The target is a DUF35 domain-containing protein from Halobacteriales.

Target sequence: MTDGRLTTAGWQDALGDGRLLGQECADCGHVTAAPKAACARCGSRALETVELPEEGTVYSATRIEVAPEGFDAPYRVGIVTLGDGRVMARLEGDADIGEAVSFRGASSTPEGPAPLFG

Starting antibody Fv, with heavy (HC) and light (LC) chains each numbered sequentially: VH: QVKLVESGGGVVQPGRSLRLSCEASGFTLIKYLMHWVRQAPGKGLEWVAVIDVLEDVKYYADSVKGRFTISRDNSKNTVFMQMDSLRAEDTAVYYCHRERDDDPYYDRYWGQGTLVTVSS VL: DIQMTQSPSTLSASVGDRVTITCRASQSINNWVAWYQQKAGKAPKLLIYKASSLESGVPSRFSGSGSETDFTLTISSLQPDDVATYYCQQLYKAPYTFGQGTKVEIK

Predicted complex (target, then binder):
């Protein structure tokens, strides 16, 4: 576990290793499920890297019908609630809003590795 | 080359609205926190607002809270500030600037500013 | 909110003088302080970040020091090009407040 700031690159590298990292605010305790420069709740810079829960619930889901060149469509994306935090992720399977999903590792996307849940 | 250009300033009466834009070039906004900072004529710098890449971190100075709304459109590489219920004390040059997400300090890239004048 | 109290408000000095500007935070902010120079009619320019790190391209006569609540910007030998207003800013916790500024003039 690094004692430095969690960067987007470090977060994506961890996804490639099957680890889902986030940040916990030392001032208010809020957990952010993706790397942030400041706490999403109180704006503090006092953030510590933590392992996130790997079980969550679907908060939103959307089907993408048209994908960029080199990527298959259709596919599902959504927001998954992980304890107090939320993460944008690819969704495999048919889970709908309110249903349970588990972290499945990284998925390749046009923006780079992203979490996959299903 | 990194460049930030603010626009949308002008002269308006109190109680009216304006929308400021900050257009970025030479980099993609998607990885950066974006800030608005203002400076009234002859006065000091005042931090106004910040927005993160996913728009789930938005903070405002108390002086503008409830009246100003920061937003972004990553497809247009642009940050906005909607300013409602404008007051004379909102008269200022408004600057946008970026903050790196992996070393969260203000970057050296500031726009040249856009002037908002609120007077009757 | 964290208040940043900057002093003095105005400073007059001769070319070659050592100039010191102070900034005090209303609570501990570790080293989350930046210092800016602003010349009339221009956007601010970053001088110092993390309380003491010199930004690329800034003359070495500028330095920063301090931690927790008390921070200092020093110009070791004032030059005519340093006539400007200087601001500190805390970057520890939103709202990311500025000091009220210090106007530096040549006698």
């Amino acid at each position: 576990m690094t004692d430095g700031r969690l960067t987007t690159a470090g977060w994506q590298d961890a996804l490639g290793d099957g680890r889902l990292l986030g940040q916990e605010c030392a001032d208010c305790g809020h957990v952010t499920a993706a790397p942030k420069a400041a706490c999403a709740r109180c704006g503090s810079r006092a953030l510590e890297t933590v392992e996130l829960p790997e079980e969550g619930t679907v908060y939103s889901a959307t089907r993408i019908e048209v994908a960029p060149e080199g990527f298959d469509a259709p596919y599902r994306v959504g927001i998954v609630t992980l304890g107090d935090g939320r993460v944008m992720a690819r969704l495999e399977g048919d889970a709908d809003i309110g249903e349970a999903v588990s972290f499945r590792g990284a998925s390749s996307t046009p923006e780079g590795p992203a979490p996959l849940f299903g | 080359q990194v460049k930030l250009v603010e626009s949308g300033g002008g002269v308006v009466q109190p109680g009216r609205s304006l929308r400021l834009s900050c257009e970025a070039s030479g980099f993609t906004l998607i990885k950066y926190l974006m800030h608005w900072v203002r400076q009234a004529p002859g006065k000091g710098l005042e931090w106004v607002a910040v927005i993160d890449v996913l728009e789930d971190v938005k903070y405002y100075a108390d002086s503008v809270k409830g009246r100003f709304t920061i937003s972004r459109d990553n497809s247009k590489n642009t940050v906005f500030m909607q300013m409602d219920s404008l007051r004379a004390e909102d008269t200022a040059v408004y600057y946008c600037h970026r903050e790196r997400d992996d070393d969260p300090y203000y970057d050296r890239y500031w726009g040249q500013g856009t002037l908002v004048t609120v007077s009757s | 909110d964290i208040q940043m109290t900057q002093s003095p408000s105005t400073l007059s000095a001769s070319v070659g003088d050592r100039v010191t500007i102070t900034c005090r935070a209303s609570q501990s902010i570790n080293n989350w302080v930046a210092w800016y120079q602003q010349k009339a009619g221009k956007a601010p320019k970053l001088l110092i970040y993390k309380a003491s790190s010199l930004e690329s391209g800034v003359p070495s006569r500028f330095s920063g020091s301090g931690s927790e609540t008390d921070f200092t910007l020093t110009i070791s030998s004032l030059q005519p090009d340093d006539v400007a207003t200087y601001y500190c800013q805390q970057l520890y916790k939103a709202p990311y407040t500025f000091g009220q500024g210090t106007k530096v003039e040549i006698k």

All structures and binding effects described here were computed, and none should be taken as an experimental result.

HC D102G with LC Y92V/Y96F reduced predicted binding relative to the starting design. In CDR-L3, LC Y92 had hydrogen-bonded to target D27 and paired backbones with target R45, while LC Y96 bonded to the backbone of target G43. HC D102 had no stable contact. Removing both tyrosine hydroxyls may have hurt, but the variant could not be placed reliably, and no single mutation could be blamed.

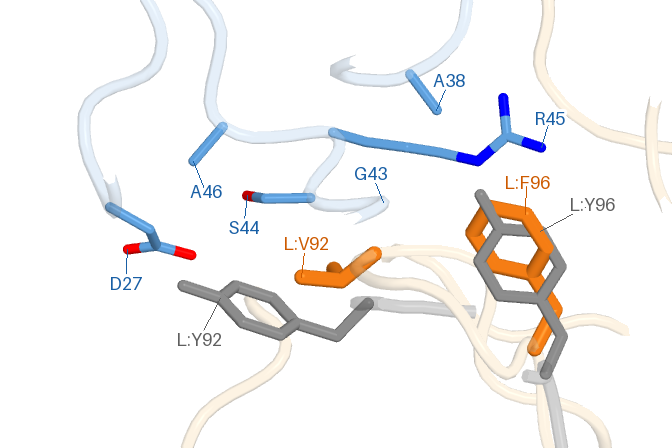
LC Y92V/Y96F near target D27, G43 and R45, with old side chains gray, new ones orange and target residues blue. Only one of the repeated predictions is pictured each time, with dashes for its possible hydrogen bonds; the text goes by what most predictions agree on, which may be fewer bonds.

With HC L33V, predicted affinity was lower. The CDR-H1 leucine had rested against target A37, and the shorter valine may have been unable to reach that small side chain. No dependable binding pose emerged to confirm this.

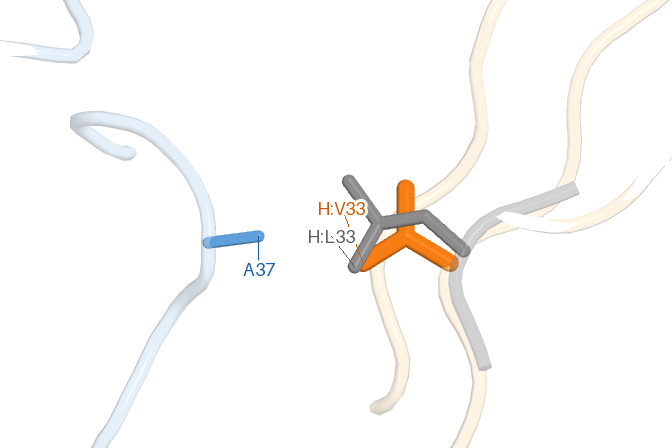
HC L33V beside target A37, with the variant overlaid on the earlier design's pose.

The pair HC E99P and LC A94H also reduced predicted binding. HC E99, in CDR-H3, had formed a salt bridge with target R45, and LC A94 had only grazed target C42 and G43. Proline removed the charge and would have constrained the loop, but the pose was too uncertain to separate those effects from the histidine's.

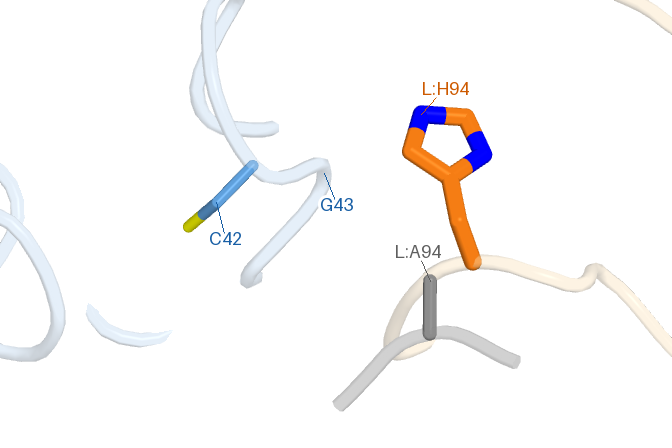
LC A94H beside target C42 and G43.

HC E99P/P104D with LC K93R gave lower predicted affinity and no trustworthy pose. The original residues had supplied the salt bridge to target R45, a contact from HC P104 to target A37, and packing of LC K93 against target C42 and S44. Having appeared in the previous variant too, HC E99P was a reasonable suspect, though it was never tested alone.

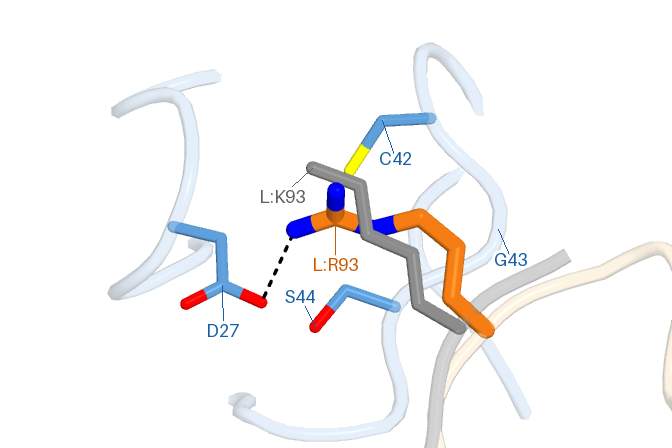
LC K93R with target D27, C42, G43 and S44.

Predicted binding was essentially unchanged by HC D101V with LC Y96F. HC D101 had skimmed target A37, and valine made similarly faint contact with target R5 and A37. LC F96 lacked the hydrogen bond to target G43 but lay against target R45. The hydroxyl therefore seemed dispensable here, which shifted suspicion in the first variant toward HC D102G or LC Y92V. The starting design remained the current lead.

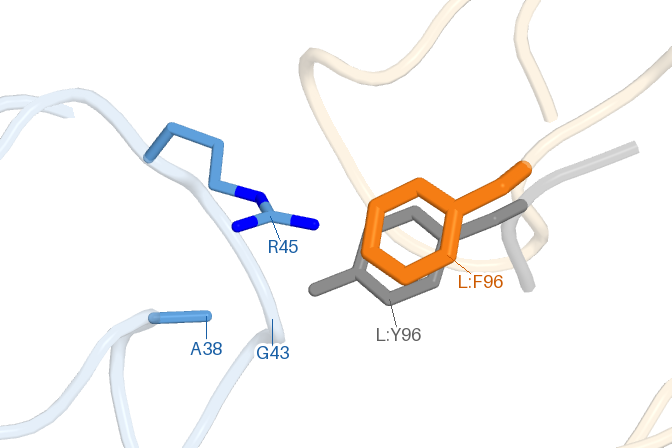
LC Y96F among target A38, G43 and R45.

LC A94W improved predicted binding and became the current lead. Where alanine had hardly reached the target, tryptophan spread across target R41, C42 and G43, and its backbone hydrogen-bonded to that of C42. The pose shifted, with LC Y96 gaining a hydrogen bond to target R45 and LC K93 leaving target C42. The broad indole probably suited this loop because it could cover exposed backbone around the glycine.

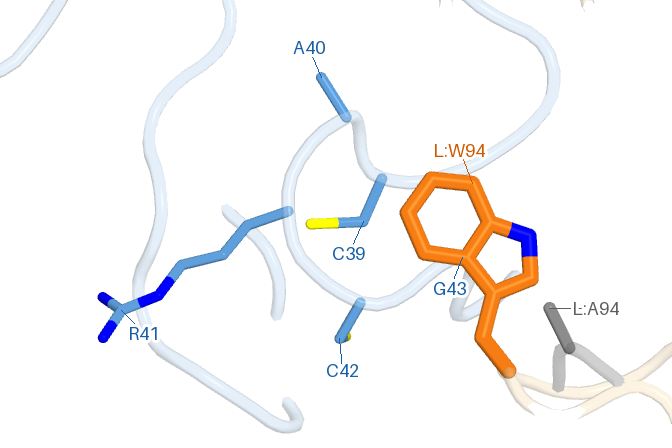
LC A94W with the target loop from C39 to G43.

HC P104N with LC Y96E left predicted affinity about the same and was not kept. HC P104 had lain against target R5 and A37, whereas asparagine contacted target T2 and bonded to its backbone. LC E96 replaced the tyrosine's hydrogen bonds to target G43 and R45 with a salt bridge to R45. Elsewhere, HC V57 gained target A40 and LC W94 lost target R41. These exchanges appeared to cancel out.

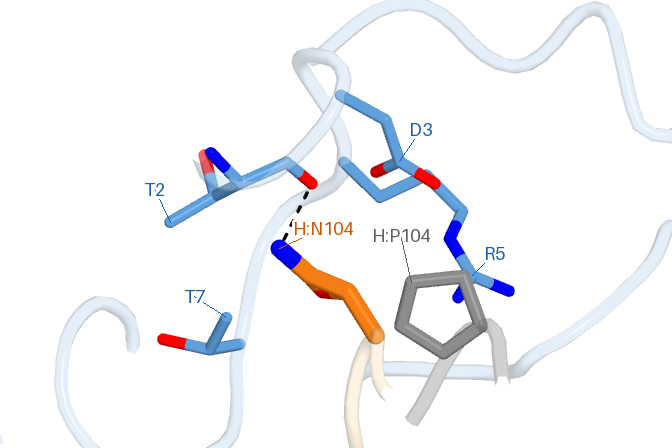
HC P104N near target T2, D3, R5 and T7, with the old binder overlaid on the new pose.

Adding HC L33F to the current lead reduced predicted binding. In this background the leucine had no persistent target contact, and the phenylalanine variant could not be positioned with confidence. The contacts offered no explanation.

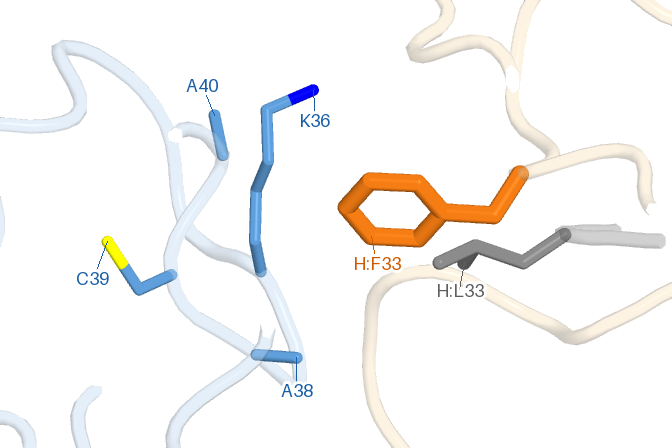
HC L33F near target K36, A38, C39 and A40.

Predicted affinity was much lower for HC D101Q with LC Y92T. In the current lead, HC D101 formed a salt bridge with target K36 and a backbone pairing with target A37, while LC Y92 retained its bonds to target D27 and R45. Glutamine carried no charge to complement the lysine, and threonine was probably too short to reach the aspartate. Either change could have mattered, and the modelled pose was unreliable.

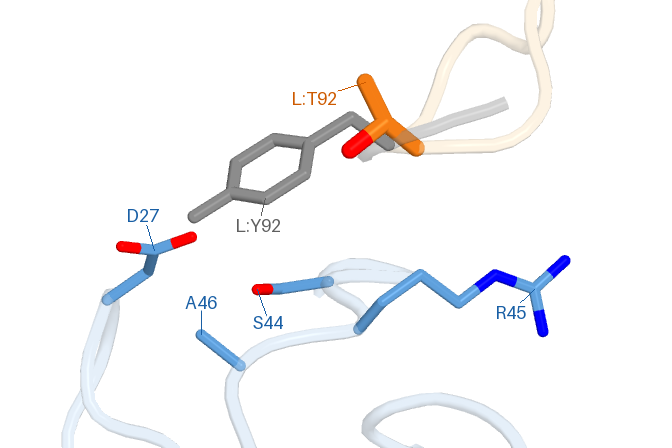
LC Y92T with target D27, S44, R45 and A46.

HC K31L/L33F/P104D greatly improved predicted binding, making this variant the current lead. Neither HC K31 nor HC L33 had held a stable contact. Now HC F33 nestled against target K36, A38 and A40, and HC L31 brushed target K36 and M88. HC D104 gave up the proline's contacts with target R5 and A37.

The pose shifted onto a hydrophobic patch of the target's strands. HC I30 met target M88, and HC L54 met target I79 while its backbone bonded to target R86. HC D101 lost its bonds to target K36 and A37. Since HC L33F alone had lowered predicted affinity, the ring apparently needed one or both accompanying mutations, perhaps to allow this new orientation.

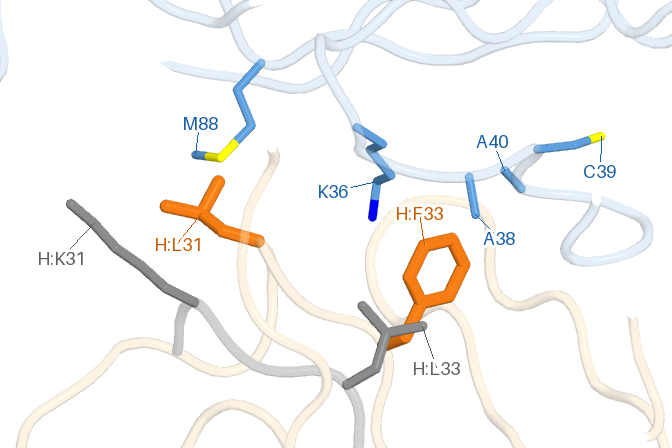
HC K31L/L33F with target K36, A38, C39, A40 and M88.

With LC E55Q/K93R, predicted affinity was higher again, and both mutations were carried forward. LC R93 kept the lysine's contact with target S44 and added a salt bridge to target D27, plausibly through its broader charged group. LC position 55, in CDR-L2, had no lasting contact before or after, although the loss of its charge could have contributed. The gain came despite HC E55 and HC D102 losing backbone hydrogen bonds to target R86 and R5, respectively, and HC Y105 leaving target A37.

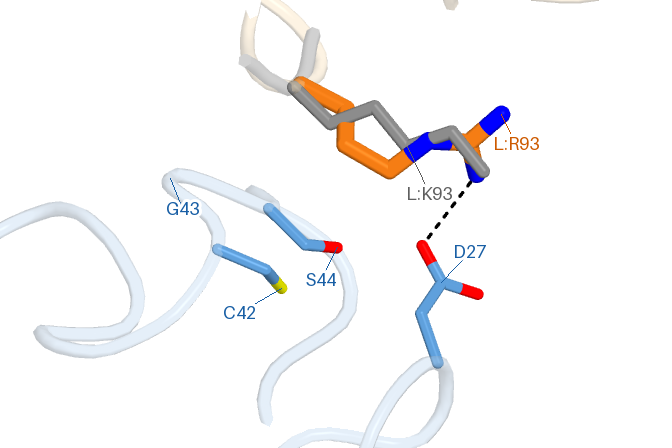
LC K93R alongside target D27, C42, G43 and S44.

HC F33H sharply reduced predicted binding and left no credible pose. Phenylalanine had fitted against target K36, A38 and A40. The smaller, more polar histidine was probably a poor match for alanine methyl groups and the lysine's hydrocarbon stem. This single mutation showed how much the current lead's predicted affinity depended on that phenylalanine.

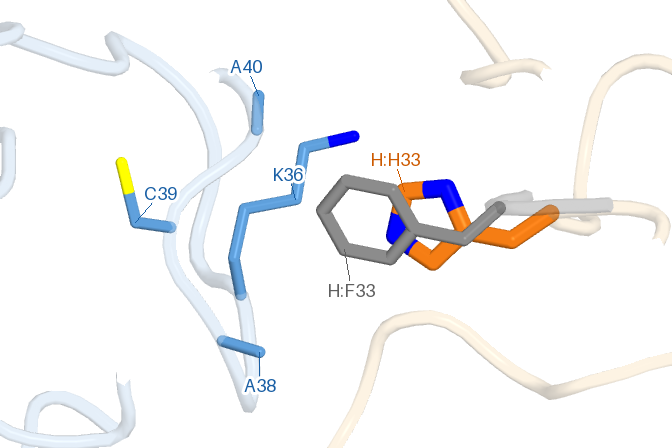
HC F33H beside target K36, A38, C39 and A40.

For HC L31Y/E55K/V57S, predicted affinity was far lower. HC E55, in CDR-H2, had formed a salt bridge with target R41, hydrogen-bonded to target H30 and lain against target A40, G85 and R86. Lysine only contacted H30 and bonded to the backbone of target D84. HC S57 traded the valine's packing against target R41 for a bond to the A40 backbone, and HC Y31 reached target A34 instead of K36 and M88. HC D52 also gained contact with target A40. Reversing a charge beside target arginines was a likely cause, though it was not isolated.

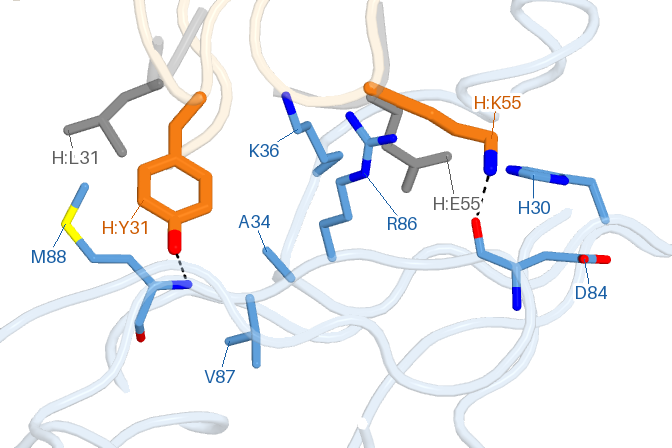
HC L31Y/E55K with target H30, A34, K36, D84, R86 and M88.

HC Y32N/E99I improved predicted binding and became the current lead. HC position 32 stayed in faint contact with target K36. HC I99 merely grazed target R45, giving up the glutamate's salt bridge, but HC D101 now lay against R45 and its backbone bonded to target R5. HC L54 gained target M88, while LC Y92 lost its packing and LC Y96 its hydrogen bond with target R45.

The benefit seemed indirect and could not be assigned to either mutation. The charge at HC 99 was evidently dispensable here, hinting that the earlier HC E99P variants may have suffered from proline itself, albeit in a different background.

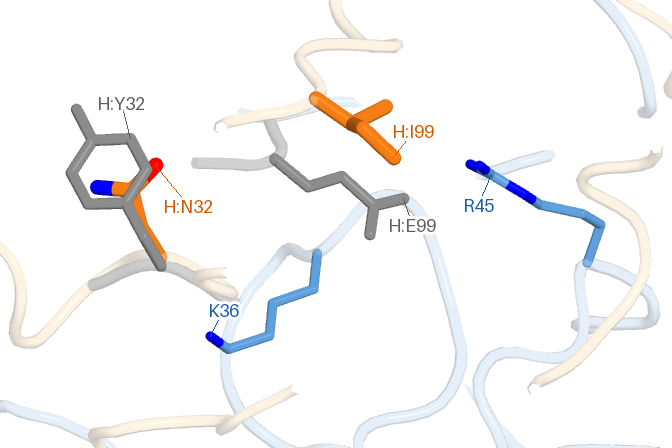
HC Y32N/E99I near target K36 and R45.

Predicted binding was strongly reduced by HC L54F. The leucine had fitted against target I79, R86 and M88, with a backbone hydrogen bond to R86. Phenylalanine touched the same residues and target V87, but the hydrogen bond disappeared and HC E55 lost its packing against R86. The rigid ring may have pushed CDR-H2 off the strand, outweighing the extra hydrophobic contact.

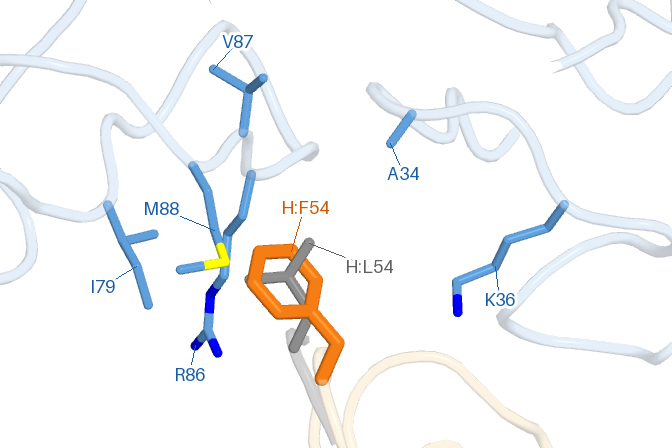
HC L54F with target A34, K36, I79, R86, V87 and M88.

HC E55Y/D103S with LC W32D gave much lower predicted affinity. HC Y55 added contact with target T32 and bonds to the backbones of target A33 and R86, but lacked the glutamate's salt bridge to R41 and hydrogen bond to H30. HC D103 had hydrogen-bonded to target T7 and the T8 backbone, whereas serine only skimmed target T2 and T7. LC W32, in CDR-L1, had lain against target R5 and R45, and aspartate kept only R45, without forming a salt bridge.

LC L91 gained packing against target R45, but HC L54, HC V57 and LC R93 lost target M88, R41 and S44, respectively. The damage may have been spread over all three sites.

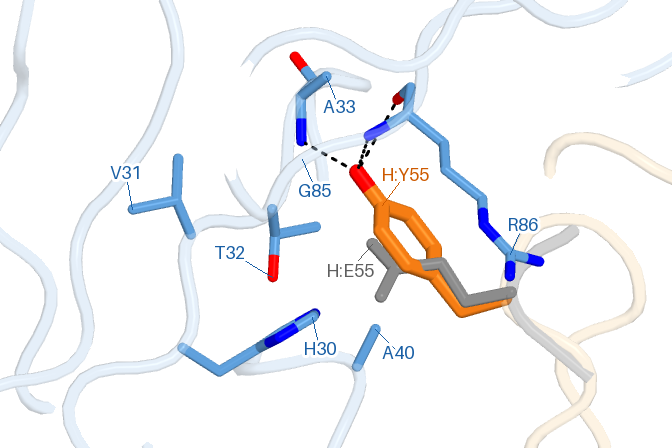
HC E55Y with target H30, T32, A33, A40, G85 and R86.

The best design overall carried HC K31L/Y32N/L33F/E99I/P104D and LC E55Q/K93R/A94W. Its interface was confidently modelled, and its predicted affinity was much higher than the starting design's.

Final sequence: VH: QVKLVESGGGVVQPGRSLRLSCEASGFTLILNFMHWVRQAPGKGLEWVAVIDVLEDVKYYADSVKGRFTISRDNSKNTVFMQMDSLRAEDTAVYYCHRIRDDDDYYDRYWGQGTLVTVSS VL: DIQMTQSPSTLSASVGDRVTITCRASQSINNWVAWYQQKAGKAPKLLIYKASSLQSGVPSRFSGSGSETDFTLTISSLQPDDVATYYCQQLYRWPYTFGQGTKVEIK

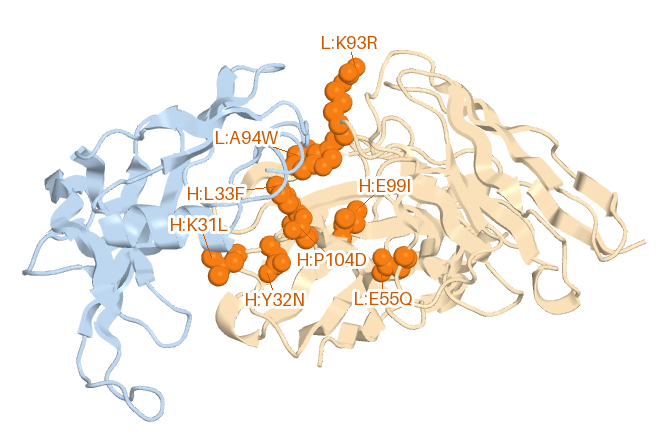
The whole final complex, with the target pale blue, the binder pale orange and side chains differing from the start as orange spheres.

The predictions favored covering the target's K36 to R45 loop together with the neighboring strand patch. The clearest preferences were tryptophan at LC 94 over target A40 to G43, leucine at HC 54 against target I79, R86 and M88, and phenylalanine at HC 33 against target K36, A38 and A40. That phenylalanine was favored only once HC K31L/P104D accompanied it.

Acidic residues complemented the target's basic ones, with HC D52 at K36, HC E55 at R41 and HC D101 at R45. HC D103 held target T7 and T8, and LC K50 paired with target D3. LC W32 and the backbones of LC L91 and Y92 further enclosed target R45. Arginine at LC 93 was favored alongside LC E55Q, though its salt bridge to target D27 was not among the final contacts. LC 96 appeared comparatively tolerant.

The predictions argued against histidine at HC 33 and phenylalanine at HC 54. On weaker evidence from combined mutations, they also disfavored proline at HC 99, small branched residues at LC 92, and losing the acid at HC 55.